# Shaping a minibinder against a Bartonella DUF6074 protein

The starting design is an 85-residue helical minibinder that lies against the helices of a DUF6074 family protein from Bartonella.

Target sequence: MKNSEKTILIFPQSKRIAKIKRVAEVIVSKQTMKAKNSYWRGIATDLDRKLTELGLSQEDVFAEVNSFSNEVQKELNRLQRTEHWNTTGDAS

Starting binder: SSSSSKIDRKDLEQIKIYYFIIMNAVEAGEPEEAIKELIEELLSRMKSKKVKKLLKKEFKKFFKKGVSEENLEKAFEKIRKELFS

Modelled complex:
């Protein structure tokens, strides 16, 4: 059965909490900005490819990858605060 | 399928990748020269002359306004709007 307007049901990429946490943790673990960027490129490229293969439009793929990116950024910020969540007030 | 791609998929992919990369560099307070290098990398990866021209225009404005998260966000929002308008 085929419709001219496909309905593509995917799990929103921004709600893949375990993946987001894992990606952010790996980024944090890289020692240089270049290494962080290289790792991110692989993640984003793979996500773009998979969403495209599922049949999402270019605009929808763009939006999904952006939503995922935003959640990874939030997690990076959280990890940095958690890394400094020690008992000292140095974070202030 | 109604997907009539007028925008090179690889160009869109690179724009998405580099938005994250450049935003994080700006947030980290990287020097303007480092931000410029990342943007030059993005530009060098563009296949479409039209897309490359759009990026060059908006990034030129970005640097004239000053390197900040807010200005970068505005630049990419304008780019996104032009790409899908």
């Amino acid at each position: 059965m085929k419709n001219s307007e496909k309905t593509i049901l995917i799990f929103p990429q921004s709600k893949r909490i375990a993946k987001i946490k894992r990606v952010a943790e790996v980024i944090v673990s890289k020692q240089t900005m270049k290494a962080k960027n290289s790792y991110w490129r692989g993640i984003a490229t793979d996500l773009d490819r998979k969403l495209t293969e599922l049949g999402l439009s270019q605009e929808d793929v763009f939006a999904e990858v952006n939503s995922f990116s935003n959640e990874v950024q939030k997690e990076l910020n959280r990890l940095q605060r958690t890394e400094h969540w020690n008992t000292t007030g140095d974070a202030s | 399928s109604s997907s009539s791609s007028k925008i090179d998929r690889k160009d869109l992919e690179q724009i998405k990748i580099y938005y994250f990369i450049i935003m994080n560099a700006v947030e980290a307070g990287e020097p303007e020269e480092a931000i410029k290098e990342l943007i030059e990398e993005l530009l060098s990866r563009m296949k479409s002359k039209k897309v490359k021209k759009l990026l060059k225009k908006e990034f030129k404005k970005f640097f004239k306004k000053g390197v900040s998260e807010e200005n970068l966000e505005k630049a990419f929002e304008k780019i996104r709007k032009e790409l899908f308008s």

The binder's helix 1 makes most of the interface. Its L12, I15 and K16 gather around target F62, which R80 and F84 of helix 4 also touch. Farther along, binder F20 nestles among target I27, W40, S69, V72, Q73 and L76. Polar side chains on helix 1 reach target R41, T45, D48 and T52.

All structures and binding effects here come from computation and would need experiments to confirm them. Each variant is built on and compared with the template, the best design so far. Residues belong to the binder unless marked as the target's.

## Helix 1 and its surroundings

What does I15L+Y18Q+E30D do to the starting design?

Prediction: It ranks far worse. In the template, I15 rests on target F62, Y18 hydrogen-bonds to target R41, and the loop residue E30 grazes target M33. The variant has no reliable placement on the target, so its contacts cannot be read and no single mutation can be blamed.

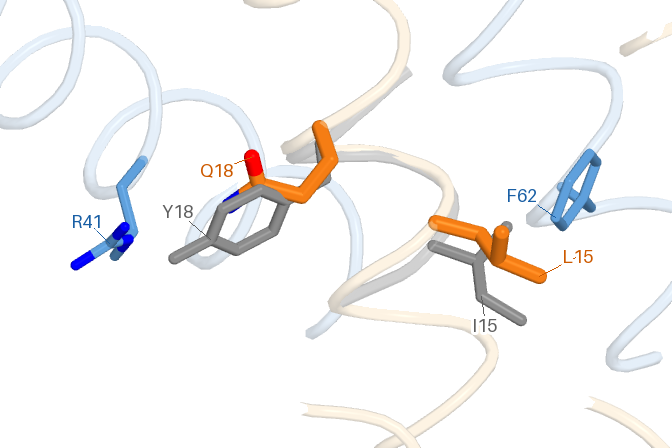
I15L and Y18Q near target F62 and R41, with old side chains in gray, new ones in orange and target residues in blue. Each close-up shows one of several predicted models, with close polar atoms joined by dashes; only those that persist from model to model count as bonds in the text.

How does E77Q, on helix 4, compare?

Prediction: Computed binding is essentially unchanged. Neither glutamate nor glutamine keeps a steady contact with the target, so this charge appears to matter little. The template stays.

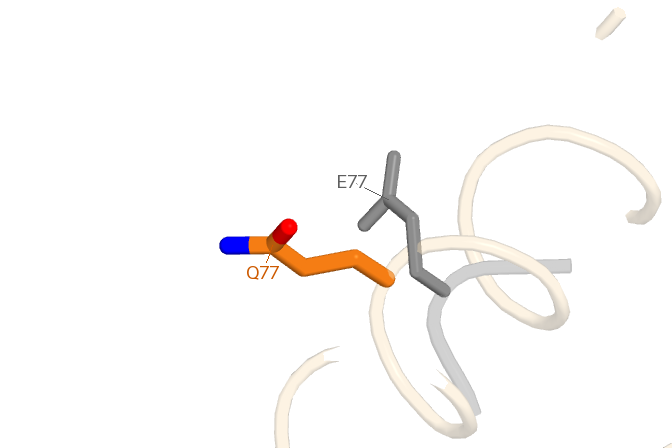
E77Q, with no target residue near enough to be drawn.

What follows from R9L+E13A+K16R?

Prediction: The modelled interaction gets much weaker, and the binder's position becomes uncertain. The first two mutations remove side chains that hydrogen-bond to target T52 and T45. The third keeps the charge that pairs with target D48 but puts a bulkier group beside target F62 and V65. Lost bonds or crowding could be responsible.

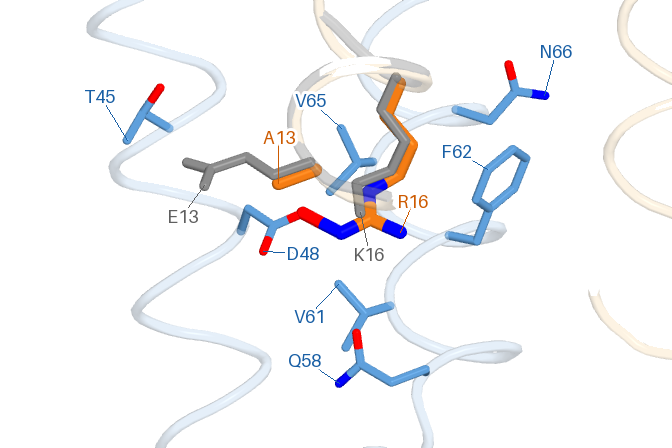
K16R and E13A with target T45, D48, F62, V65 and nearby residues.

What is the effect of L12F alone?

Prediction: Predicted affinity falls sharply. L12 fits against target Q58 and F62, whereas the phenylalanine variant yields no dependable complex. Both side chains are hydrophobic, so the likely problem is the size and shape of the rigid ring.

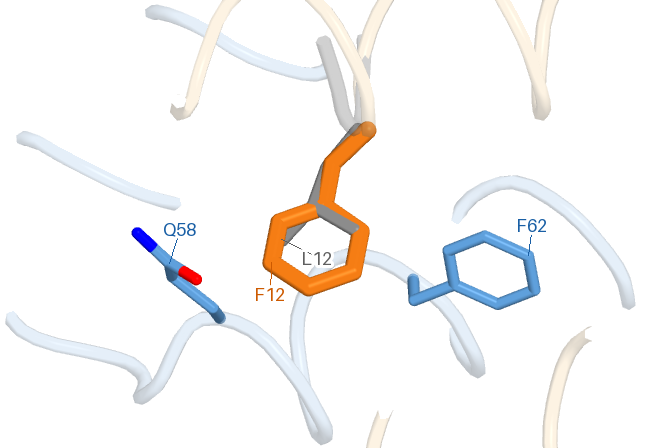
L12F beside target Q58 and F62.

How does R9K+E13D+F20Y fare?

Prediction: It ranks far below the template, with no trustworthy binding arrangement. Lysine and aspartate preserve charge but shorten the reach toward target T52 and T45. Tyrosine adds a hydroxyl where F20 packs against target I27, W40 and L76. Mutations that look conservative can evidently be costly together.

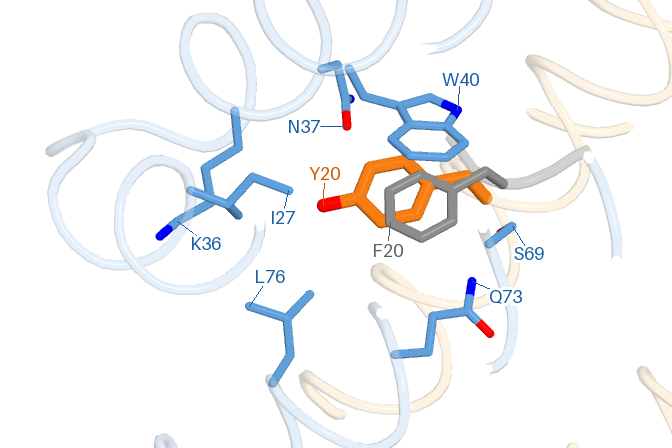
F20Y among target residues including I27, W40 and L76.

What happens with I17K?

Prediction: Computed binding goes down steeply. I17 lies against target R41 and makes a backbone hydrogen bond to target W40. With lysine, the binder finds no clear placement. Replacing a branched hydrophobic group with a positive charge beside an arginine plausibly costs packing and adds repulsion.

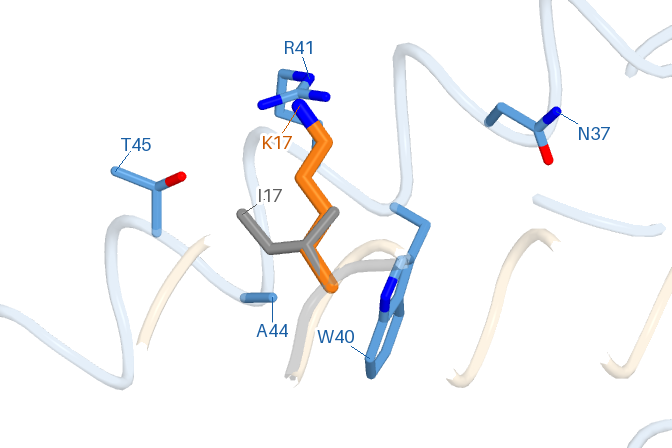
I17K laid onto the template's pose, near target W40 and R41.

## The face of helix 1 between target R41 and N66

Where does K16S rank?

Prediction: Far better, and it becomes the template. K16 forms a salt bridge with target D48 and packs on target F62 and V65. Serine gives up the bridge and the V65 contact, but still touches target F62 and hydrogen-bonds to target N66. R9 also gains packing on target T52. A small polar side chain probably lets the helix settle more comfortably, which suggests that a salt bridge is not always worth the room it takes.

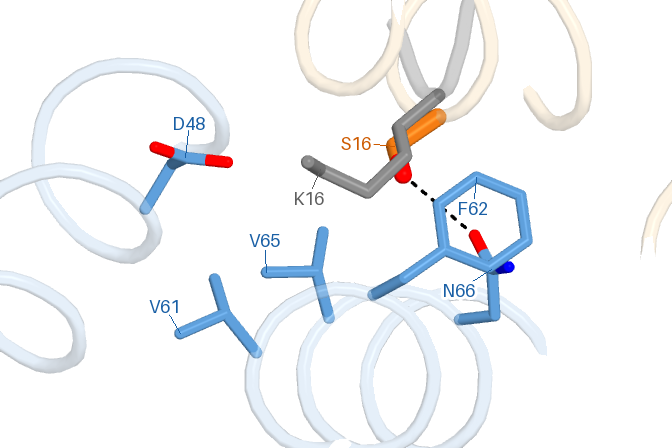
K16S with target D48, V61, F62, V65 and N66.

What does I7L+Y18S+R80E do to this template?

Prediction: The modelled interaction weakens greatly, leaving no reliable complex. Loop residue I7 makes a backbone hydrogen bond to target Q58, Y18 bonds to target R41, and R80 leans on target F62. Serine probably falls short of R41, and glutamate at 80 could repel target E59, but these effects are not separated.

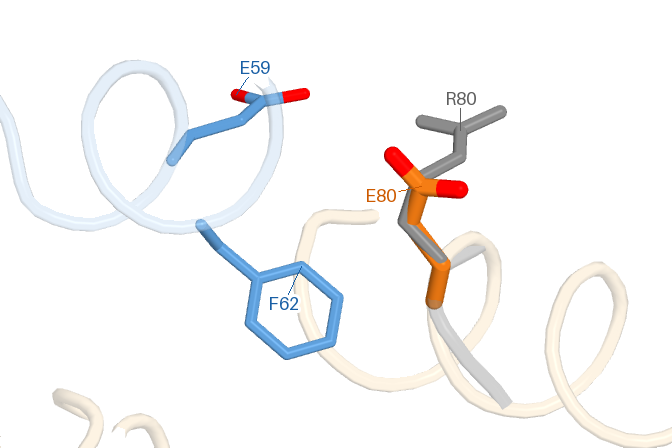
R80E laid onto the template's pose, beside target E59 and F62.

How does E13L+Q14E+I21N compare?

Prediction: Predicted affinity rises, and all three mutations are carried forward. E13 hydrogen-bonds to target T45 but sits near the like charge of target D48. Leucine removes that conflict and packs on target A44, T45 and D48. Q14 has no steady partner in the template, while E14 forms a salt bridge with target R41. N21 keeps I21's contact with target N37 but loses target W40.

Elsewhere, F76 gains packing on target N66, S16 leaves target F62, and the hydrogen bonds of I17 and Y18 disappear. Better charge matching is a reasonable explanation for the net gain, though the credit belongs to the set.

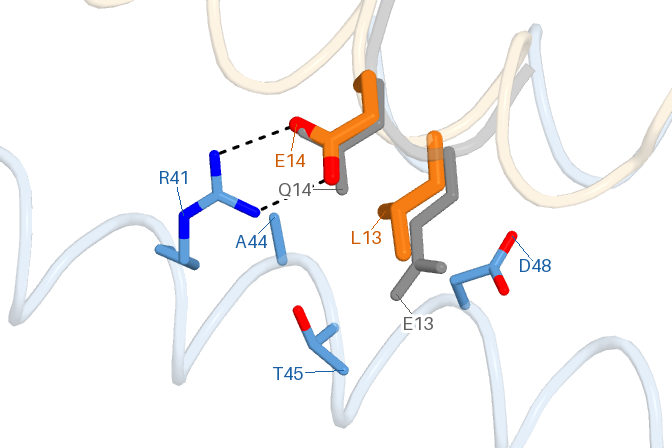
E13L and Q14E facing target R41, A44, T45 and D48.

What comes of E14R+S16D+F20L?

Prediction: Computed binding goes far down, and the binder's placement is unresolved. Arginine at 14 would face target R41 with a like charge. Aspartate replaces the serine that bonds to target N66, and leucine offers less surface than F20 to the pocket beside target W40. Any of these could contribute.

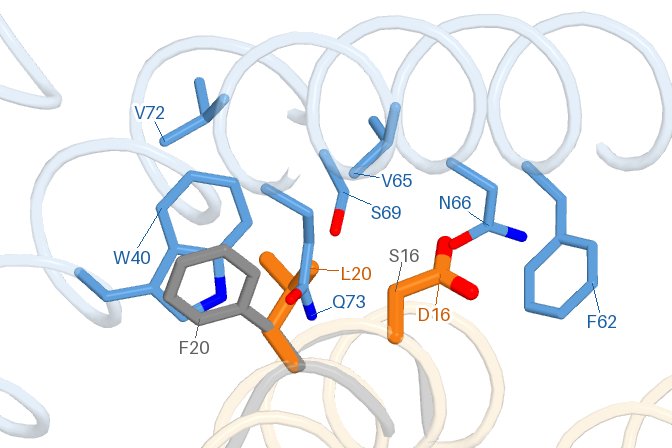
F20L and S16D laid onto the template's pose, with target W40, F62, N66 and nearby residues.

What about R9H+E27Q+L38I?

Prediction: The ranking holds about level, so the template is kept. R9 now has a salt bridge with target D48 and both bonds to and packs on target T52. Histidine instead hydrogen-bonds and packs with D48, perhaps a fair substitute, while L13 loses target A44. Position 27 only brushes the target either way, and I38 drops L38's faint contact with target N37.

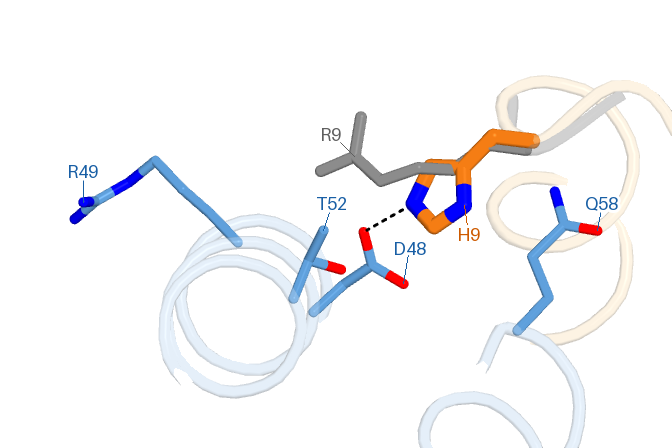
R9H near target D48, R49, T52 and Q58.

How does L13E+I17F+F84L perform?

Prediction: It ranks much worse and has no dependable pose. Glutamate at 13 brings negative charge back toward target D48. Phenylalanine adds bulk where I17 meets target R41, and leucine removes the ring that covers target Q58, E59 and F62. Their individual costs are unknown.

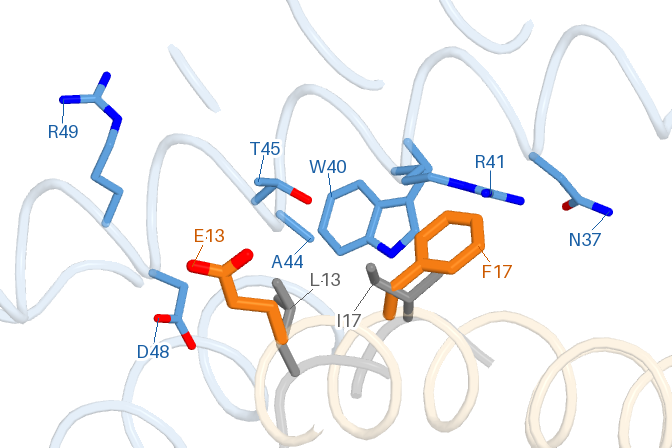
I17F and L13E near target W40, R41, T45 and D48.

## Helices 1 and 4 side by side

What is the result of I15Y+L38K+F84V?

Prediction: Predicted affinity falls. Y15 touches target F62 as I15 does, and position 38 still only skims target N37. V84 reaches target F62 but loses F84's contacts with target Q58 and E59. F76 also lets go of target F62 and N66. Reduced packing from helix 4 seems to outweigh a new hydrogen bond from Y19 to target N70.

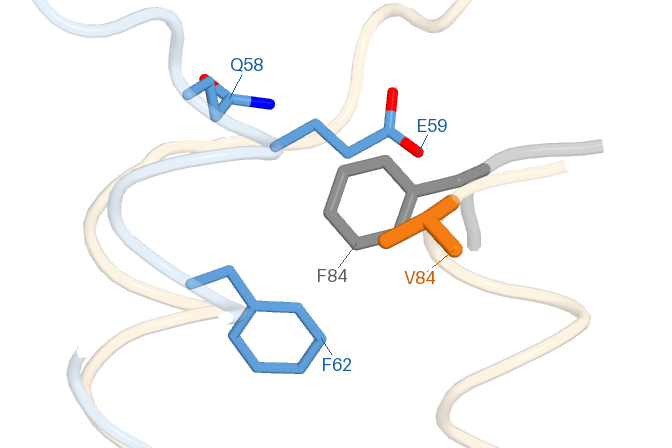
F84V beside target Q58, E59 and F62.

How does D8E+R9M+F20S rank?

Prediction: Far worse. E8 loses D8's light touch on target Q58, and M9 only grazes target D48 and T52, where arginine makes polar bonds. S20 touches target W40 and hydrogen-bonds to target S69, but no longer packs on target I27, V72, Q73 or L76. Vacating this pocket is probably costly, although the losses at position 9 may share the blame.

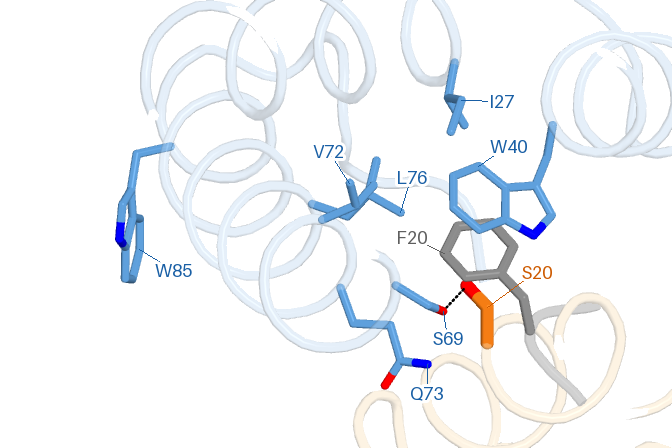
F20S among target residues including I27, W40, S69, V72 and L76.

What does E69S+F76I+R80H bring?

Prediction: The modelled interaction gets stronger, making this the template. Binder position 69 has no steady target contact before or after. I76 keeps F76's packing on target F62 but releases target N66. H80, like R80, touches target F62, and it adds packing and a hydrogen bond with target E59.

On helix 1, S16 gains target V65, Y19 packs on target N66, and I17 recovers its backbone bond to target W40. The more compact side chains on helix 4 may help both helices seat, though no mutation is tested alone.

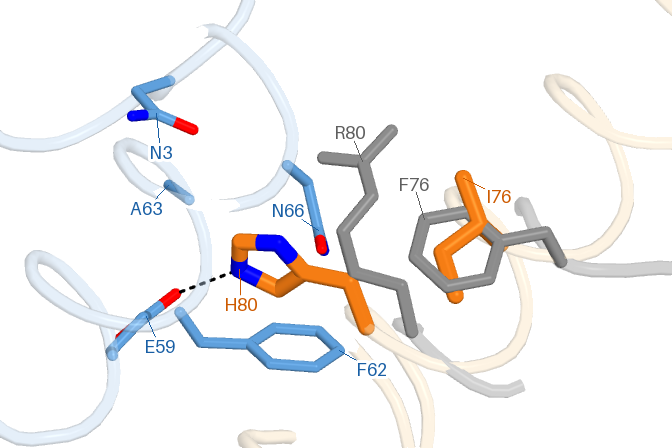
R80H and F76I near target E59, F62, A63 and N66.

What does M23L do?

Prediction: Computed binding stays about the same, and methionine is retained. M23 packs on target S69 and Q73. Leucine keeps only Q73, while L83 gains contact with target F62. Either hydrophobic side chain appears acceptable here.

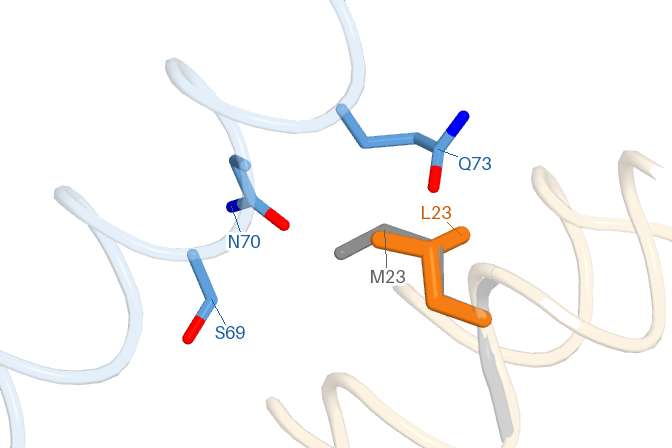
M23L beside target S69, N70 and Q73.

How does S16N+R45M+F84D fare?

Prediction: Predicted affinity falls a long way. N16 trades serine's hydrogen bond to target N66 for one to the backbone of target F62, and packs on target F62, V65 and N66. M45, on helix 2, removes a like charge near target R41. D84, however, gives up F84's packing and just skirts the negative target E59. I17 also loses its backbone bond, and Y19 and F20 slip off target S69. The lost ring and a shifted helix 1 may outweigh any gains.

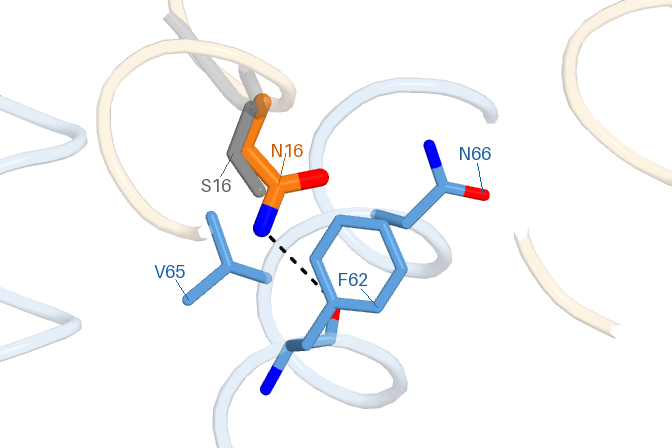
S16N with target F62, V65 and N66.

What is the outcome of S16Y+F20Y+F84L?

Prediction: The variant ranks far worse, with no settled position on the target. Tyrosine at 16 could crowd the space beside target V65 and N66, consistent with the earlier gain from serine. F20Y again adds a hydroxyl to the pocket at target W40, and F84L again shrinks the group covering target F62. Neither of those recurring mutations is tested by itself.

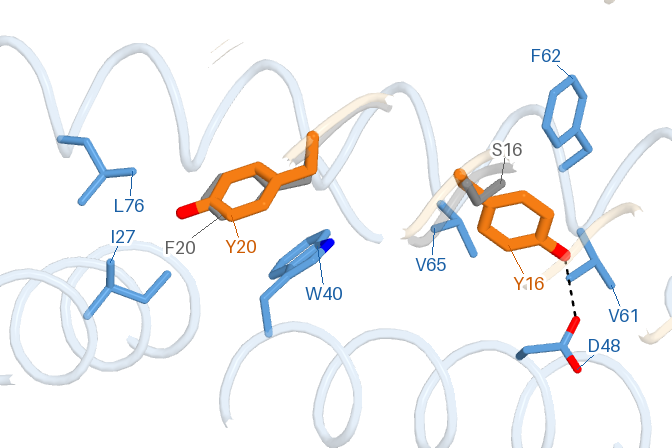
F20Y and S16Y with target I27, W40, F62, V65 and nearby residues.

## The whole interface

The best design carries E13L+Q14E+K16S+I21N+E69S+F76I+R80H. It ranks far better than the start, and its interface is predicted with confidence.

Final binder: SSSSSKIDRKDLLEISIYYFNIMNAVEAGEPEEAIKELIEELLSRMKSKKVKKLLKKEFKKFFKKGVSSENLEKAIEKIHKELFS

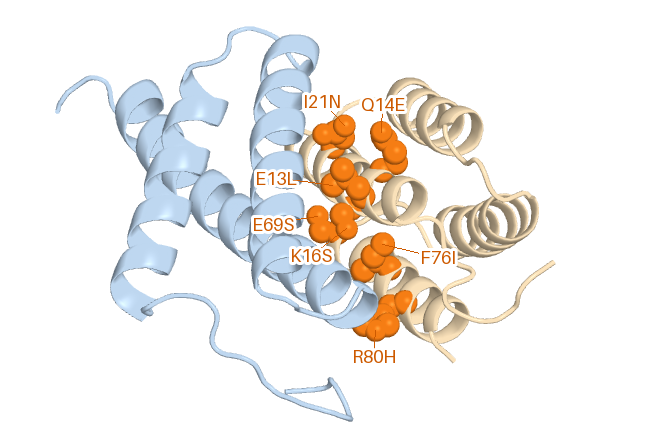
The final complex, with the target in pale blue, the binder in pale orange and side chains that differ from the start as orange spheres.

The predictions favor a binder that covers two hydrophobic sites. Target F62 is enclosed by L12, I15, I76, H80 and F84, with histidine also bonding to target E59. The pocket beside target W40 holds F20, with I17 nearby. Every variant that replaces F20 or F84 ranks worse, though always alongside other mutations.

Between these sites, the clearest modelled preference is a small serine at 16 that bonds to target N66. The favored combination also places leucine at 13, glutamate at 14 opposite target R41, and arginine or histidine at 9 toward target D48. Positions 23 and 77 tolerate the modest changes tried.

The predictions argue most directly against phenylalanine at 12 and lysine at 16 or 17. More tentatively, they discourage shrinking the rings at 20 and 84, or placing like charges beside target R41, D48 and E59.